The target was a Uma2 family endonuclease from Streptomyces. Its site took in a helix near the N-terminus, the proline-rich loop and short strands that follow, and a loop and helix from farther along the chain.

Target sequence: MTSVTEEYDRLRKAAEALPPMPPLTYPEISRGELHMMMSPSGRHEWTARLIRRQLDEQMPEGLVAETGGDVEDRRLGILRRPDVLVTAPEAFDTDGPLTARDIIMAIEVVSPSNPGNDYDEKVHEYPAMGITHYVIVDPREGKVTHYWSPVGTEVEEASYENVTRHRFGAVVQLGDWTLDTSELPRYGTGAGG

The starting design, a 63-residue minibinder: MKDEDKRRKRRIRISLPGDDDGHSRSMVESVDDDEDDLAEALEKLAKKFLKELEEEKRRKRRR

Predicted structure:
Amino acid sequence: MTSVTEEYDRLRKAAEALPPMPPLTYPEISRGELHMMMSPSGRHEWTARLIRRQLDEQMPEGLVAETGGDVEDRRLGILRRPDVLVTAPEAFDTDGPLTARDIIMAIEVVSPSNPGNDYDEKVHEYPAMGITHYVIVDPREGKVTHYWSPVGTEVEEASYENVTRHRFGAVVQLGDWTLDTSELPRYGTGAGG
Amino acid sequence: MKDEDKRRKRRIRISLPGDDDGHSRSMVESVDDDEDDLAEALEKLAKKFLKELEEEKRRKRRR
Repeated sequence: MTSVTEEYDRLRKAAEALPPMPPLTYPEISRGELHMMMSPSGRHEWTARLIRRQLDEQMPEGLVAETGGDVEDRRLGILRRPDVLVTAPEAFDTDGPLTARDIIMAIEVVSPSNPGNDYDEKVHEYPAMGITHYVIVDPREGKVTHYWSPVGTEVEEASYENVTRHRFGAVVQLGDWTLDTSELPRYGTGAGG
Repeated sequence: MKDEDKRRKRRIRISLPGDDDGHSRSMVESVDDDEDDLAEALEKLAKKFLKELEEEKRRKRRR
């Protein structure tokens, strides 16, 4: 009786029933688990806003780049909030999360507090969800990793056929669009300087 | 086959950004409850996590 979709729906309802518990602010769901996330730092939010701004200026009519949208795939039992999304504005005409199949690009900004291997999980989840481009922007290490060409429809077998890695300092090609990484801040780990 | 022993347990993970040290932390607990108690269990785990965070800040500050 308990399907992946039914377990997902139960976890969503449980998360929606929670009182506010700052600094915990939003849930993510994957692999039958609920993850309660903290608000990102101002530094992280600023980086995401710079990325959003660069990409949105390049979008043709019918596409936008935005920050902070929840993306769901109920069939796979996944709820994620990428830092920046590229999709059609119509995808936001909902009272709930965005539908994963409408998302063209998902961008994650690595923060100093990012738990472990979340991006390793997403490298299999996002292609199964049908997200064409997955980009990891890492201001601590000064790296961009860009995955594209998704194959497979189940997390256990899905992957991206292509990956490209870049260092900060260059203009990076992300599908039809560019990201000037020289404009993005870097994080330090106590290196003063 | 561990289904009978788990009895609808839920794993709840709470991820916490580190300040500037770059390490993340999470707590995971399996909650042995029925469906009606999942939201309450999640709230308890989140409160436990937040309390540990405050104690760690207090220890870091005390000297």

All structures here were predicted, and every binding outcome was computed from them rather than measured.

In round 1, variant R11E+L50Y behaved in the predictions as a binder roughly equivalent to the starting design. The swaps lay in the binder's first strand and its helix, respectively. Neither design could be placed reliably on the target, so there were no contacts to compare, and the start remained the running best.

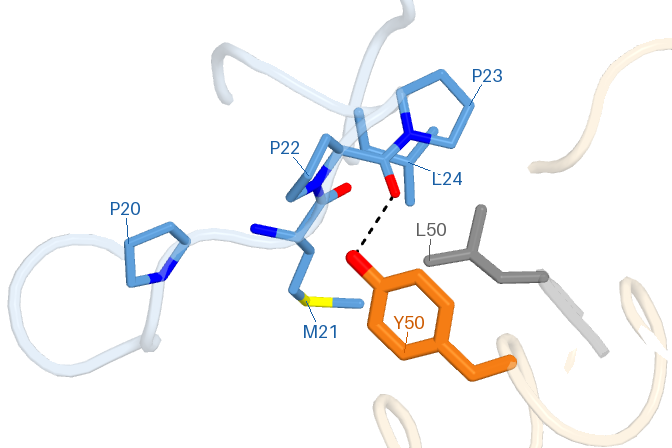
L50Y near target P20, M21, P22, P23 and L24, with the old side chain gray, the new one orange and target residues blue. Dashes in these pictures mark polar contacts in a single prediction; the text counts only contacts that most of the models share.

Following R10L in round 2, the binder was predicted to bind more strongly. Where the arginine version had lacked a dependable placement, the new leucine in the first strand rested against R10 and L11 of the target's helix. Trading a positive charge for a nonpolar side chain plausibly suited a surface made of arginine and leucine. This became the running best.

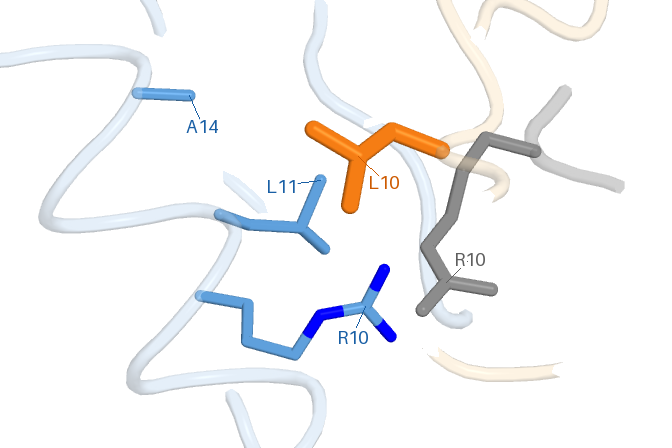
R10L beside target R10, L11 and A14.

When introduced in round 3, S15D+E35I impaired predicted binding. Binder S15, in the first strand, had hydrogen-bonded to target H35 and lain against H35 and P115. Aspartate kept only the backbone pairing with target M36 and M38. In a binder loop, I35 met target K13, which the glutamate had only grazed, while binder R7 and I12 lost their contacts with target R10 and L34. The missing H35 bond was a likely cost, though neither swap was tested alone. Both were dropped.

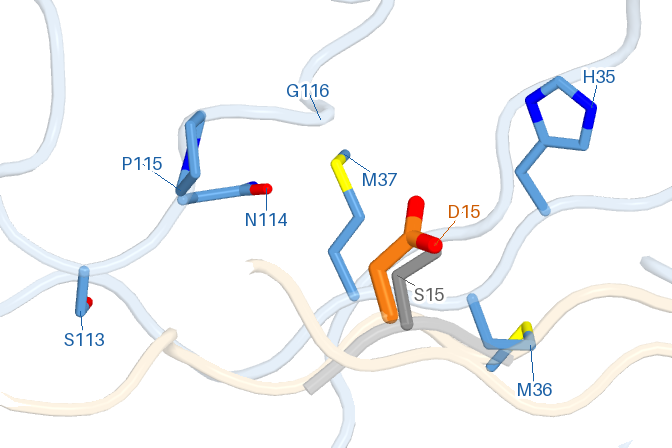
S15D with target H35, M36, M37 and the loop around P115.

What was modeled in round 4 was S15T+L53Y, and it appeared to enhance binding. Threonine preserved the serine's hydrogen bond to target H35 and its backbone pairing, and its branched shape generally suits strands. On the binder's helix, Y53 reached target M38, whereas leucine had had no stable partner. The binder also shifted, bringing its E43 against target P19 and its A46 and K47 against target M21. Either swap could have been responsible, and both were carried forward.

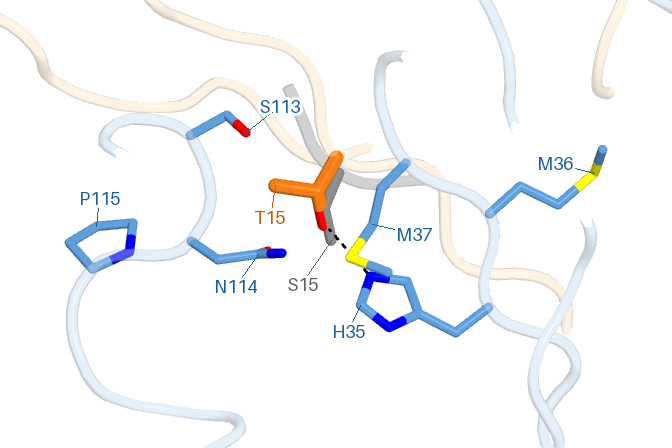
S15T with target H35, M36, M37, S113, N114 and P115.

Introducing P17A+D32S in round 5 lowered computed binding. Binder P17, in the first strand, had sat against target M38 and S113, but alanine only brushed that area, and binder T15 lost its hydrogen bond to target H35. Position 32, in the binder's second strand, made no lasting contact as either residue. New contacts elsewhere, including a backbone hydrogen bond from binder G18 to target S113, evidently did not compensate, and the pair was discarded.

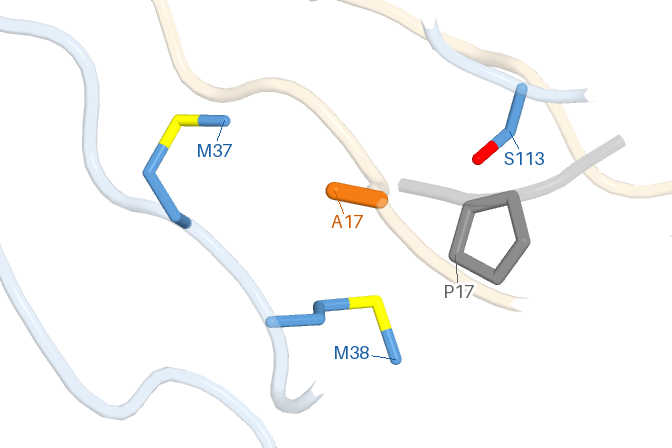
P17A near target M37, M38 and S113, with the old binder laid onto the new pose.

In round 6, variant P17A behaved as a compromised binder in the predictions, so this swap was harmful even without D32S. Alanine still touched target M38 but gave up S113, and the bond from binder T15 to target H35 disappeared again. The rigid proline ring probably both supplied contact surface and held this stretch of strand in position. Proline stayed.

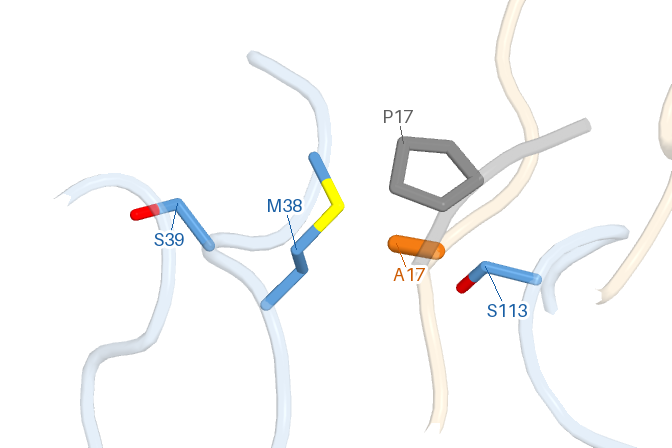
P17A near target M38, S39 and S113, with the old binder superimposed on the new pose.

Following D20E+D33M in round 7, the binder was expected to bind more strongly. Both swaps lay in loops, and position 20 had no regular target contact before or after. Binder D33 had offered only a backbone hydrogen bond to target R10. Methionine kept it and laid its side chain along target E6, E7 and R10, while binder I14 gained target M36. Replacing an acid near the target's glutamates with a long, neutral side chain was the likelier explanation, although it was not isolated. Both swaps joined the running best.

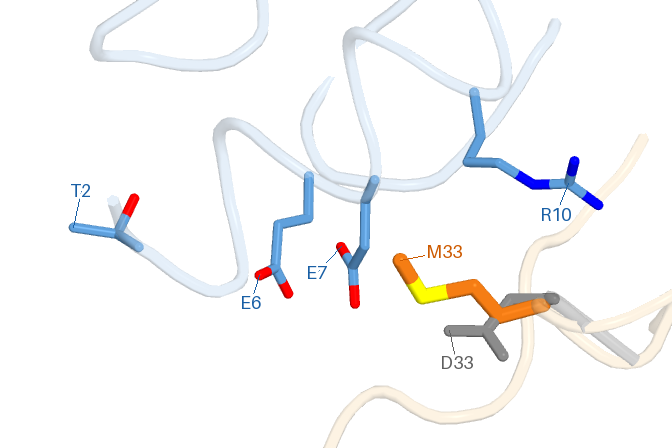
D33M beside target T2, E6, E7 and R10.

When introduced in round 8, L38I severely impaired predicted binding. This residue of the binder's helix met target R10 and A14 as either isomer, and binder L42 even gained target L18 and L34, so the contacts did not explain the loss. Branching next to the backbone may have fitted the helix poorly. Leucine was retained.

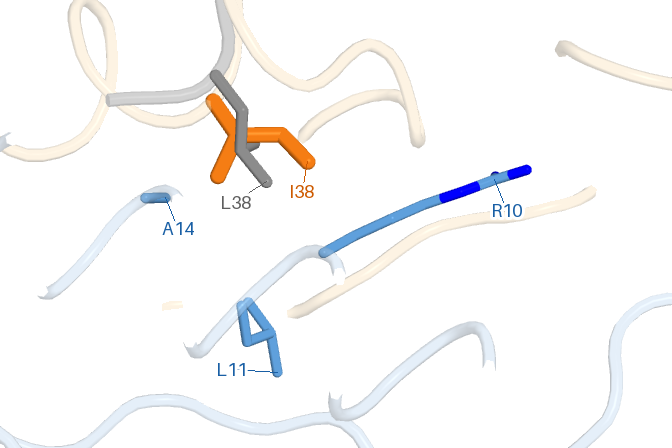
L38I facing target R10, L11 and A14.

What was modeled in round 9 was R13V, and it appeared to weaken binding greatly. From the first strand, binder R13 had formed salt bridges with target E33 and D118 and lain along E33 and H35. Valine kept the H35 contact and the backbone pairing with target L34 and M36, but had neither the reach nor the charge for the acids. Strand pairing alone was apparently not enough here, and the swap was rejected.

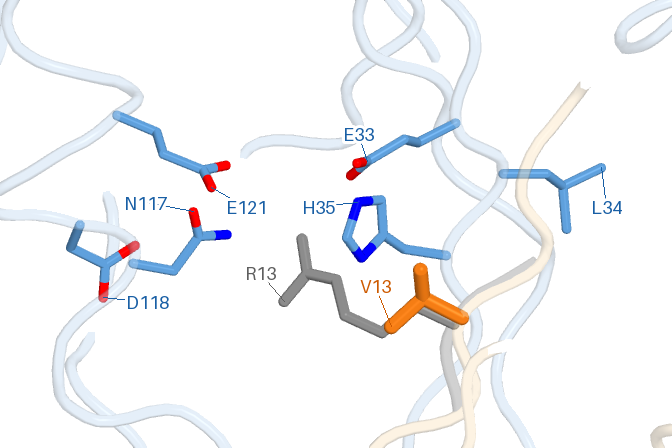
R13V among target E33, L34, H35, N117, D118 and E121.

Introducing L16F+E43V in round 10 lowered predicted binding. In the binder's first strand, phenylalanine met target M38 as leucine had. On its helix, valine kept the glutamate's contact with target P19 and added M21, but binder K47 lost M21 and binder I12 lost target L34. The added nonpolar surface seemed to rearrange contacts without improving the fit, and neither swap was kept.

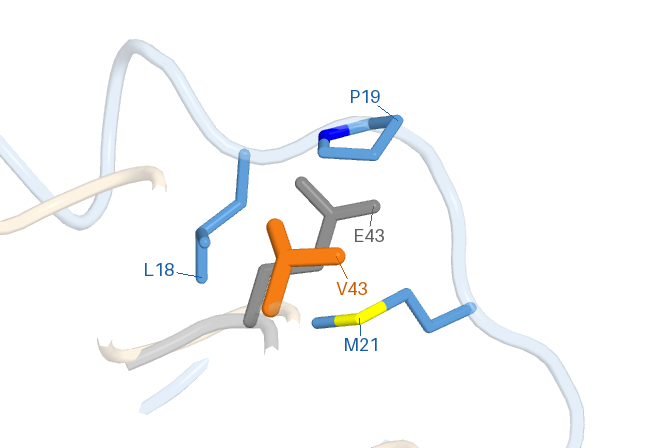
E43V next to target L18, P19 and M21.

In round 11, variant V31Y+A39V behaved as a badly compromised binder in the model. Position 31, in the binder's second strand, held no consistent target contact either way. On the binder's helix, valine faced target A14 and A17 as alanine had, but binder L38 lost target R10 and binder R13 lost its salt bridge to target D118. Extra bulk between closely set helices could have nudged the binder, although the tyrosine may also have contributed. The running best stood.

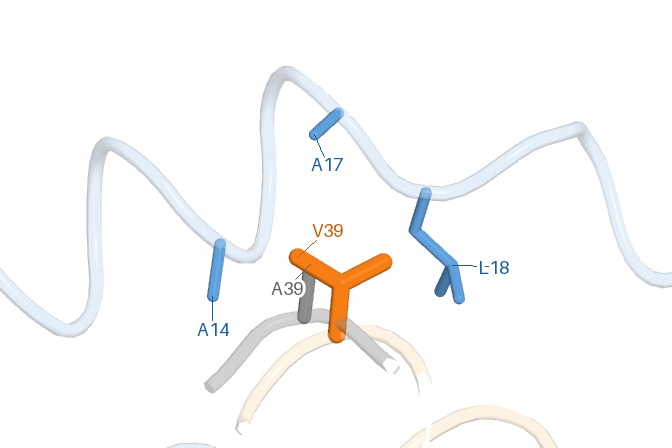
A39V opposite target A14, A17 and L18.

Following L16F+L42I in round 12, the binder was predicted to bind about as strongly as before. Binder F16 again kept target M38. On the binder's helix, I42 settled against target L18 and L34, which leucine had only skimmed, while K47 lost target M21. This suggested that E43V had been the larger liability in round 10, unless L42I was offsetting a cost of phenylalanine. The pair was not adopted.

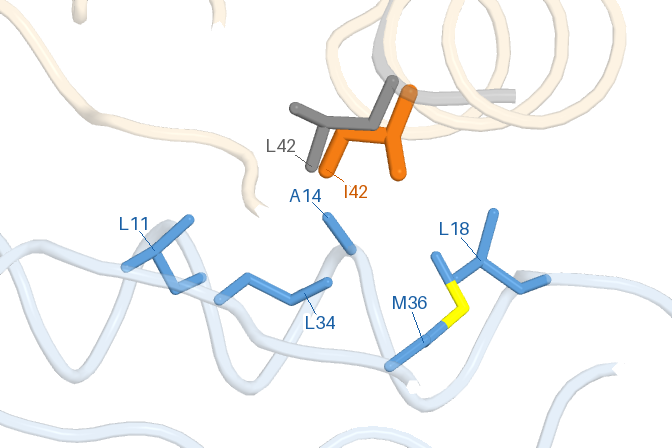
L42I amid target L11, A14, L18, L34 and M36.

When introduced in round 13, I14F impaired computed binding. Both side chains reached from the binder's first strand to target L24 and M36, but with phenylalanine the neighboring binder R13 lost its bridge to target D118. The larger ring may have displaced the strand, and added contacts at binder L42 did not make up for it. Isoleucine remained.

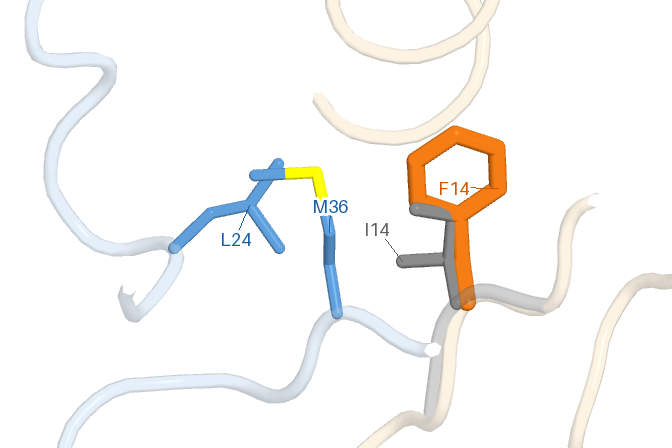
I14F against target L24 and M36.

What was modeled in round 14 was V31Y+E35I, and it appeared to impair binding. Binder position 31 again found no stable partner, and loop position 35 kept its backbone hydrogen bond to target R10. Binder R13 lost target D118, for reasons the local contacts did not reveal. The pair was set aside, but a milder decline than in round 11, which shared V31Y, hinted that A39V had done harm there.

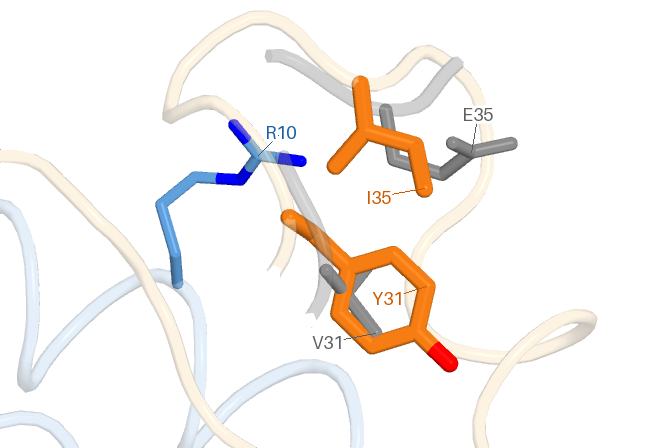
E35I and V31Y, shown with target R10.

Introducing R7K+Y53I in round 15 sharply lowered predicted binding. In the running best, neither loop residue R7 nor, by this stage, helix residue Y53 touched the target consistently. Lysine did not either, and isoleucine only grazed target M38. The losses fell along the binder's first strand, where I12, R13 and I14 let go of target L34, D118 and M36, respectively. The effect was presumably indirect, and both swaps were dropped.

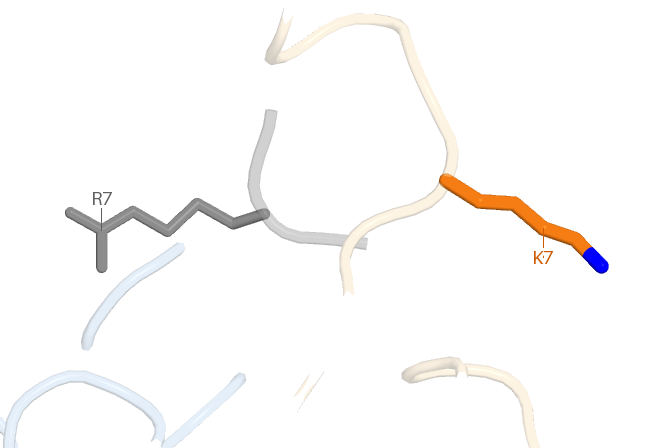
R7K, with the old binder laid onto the new pose and no target residue near enough to draw.

In round 16, variant L16V+A39Y behaved as a much poorer binder in the predictions. Valine kept the first strand's contact with target M38, but tyrosine met only target A17, where alanine had also met A14. Binder I12 and R13 again lost target L34 and D118. As in round 11, crowding at binder position 39 was a plausible cause, though the accompanying swap could not be cleared. Neither was kept.

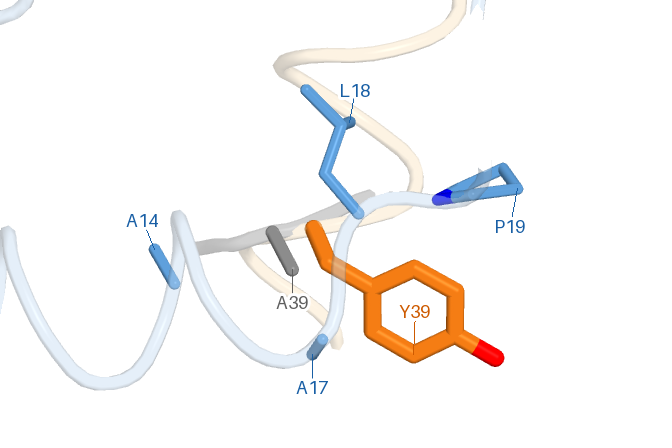
A39Y alongside target A14, A17, L18 and P19.

Following R13N+E43R in round 17, the binder was predicted to bind far more weakly. Asparagine kept the backbone pairing and hydrogen-bonded to target E33, but the salt bridges were gone. On the binder's helix, R43 met target M21 instead of P19, and first-strand contacts with target E7, G32 and M36 were lost at binder L10, R11 and I14. Together with round 9, this pointed to a need for length and positive charge at position 13, leaving the share of E43R unknown. The pair was rejected.

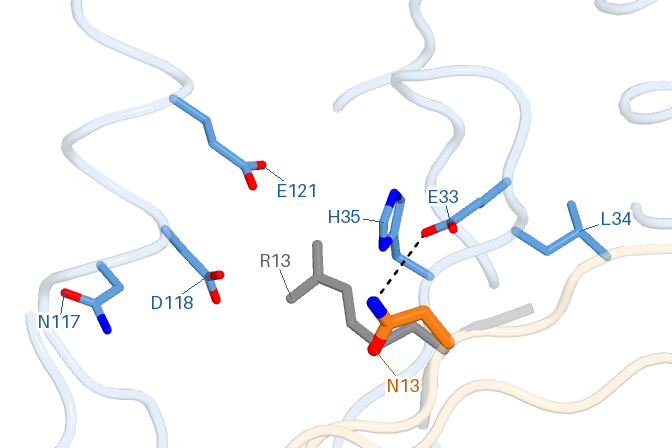
R13N among target E33, L34, H35, N117, D118 and E121.

The best design overall was the one from round 7, carrying R10L+S15T+D20E+D33M+L53Y. It was predicted to bind far better than the start, with a confidently modeled interface.

Final sequence: MKDEDKRRKLRIRITLPGDEDGHSRSMVESVDMDEDDLAEALEKLAKKFLKEYEEEKRRKRRR

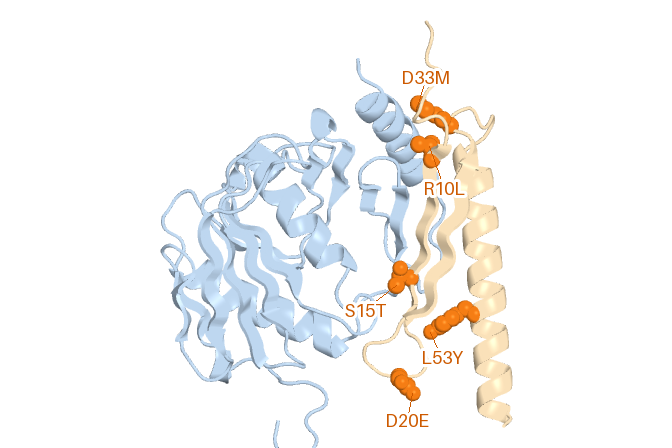
The whole final complex, with the target pale blue, the binder pale orange and side chains that differ from the start as orange spheres.

The predictions favored a binder that paired its first strand with the target's backbone from G32 to M38. Along that strand they favored nonpolar L10 against the target's helix, and hydrophobic I12, I14 and L16 against target L34, L24, M36 and M38. Binder R11 and R13 supplied long, positive side chains for target E33, with R13 also reaching D118. A small hydroxyl-bearing residue at position 15 suited target H35, and proline at 17 suited target M38 and S113.

Beyond the strand, the favored design laid M33, L38 and a small A39 along the target's N-terminal helix, and E43, A46, K47 and L50 over its proline-rich loop. The clearest things to avoid were losing the binder's R13 or P17, an aromatic ring at 14 and isoleucine at 38. On the evidence of paired swaps, the predictions also disfavored aspartate at 15, larger residues at 39, and treating positions such as 7 and 53 as free to change merely because they lacked a lasting contact.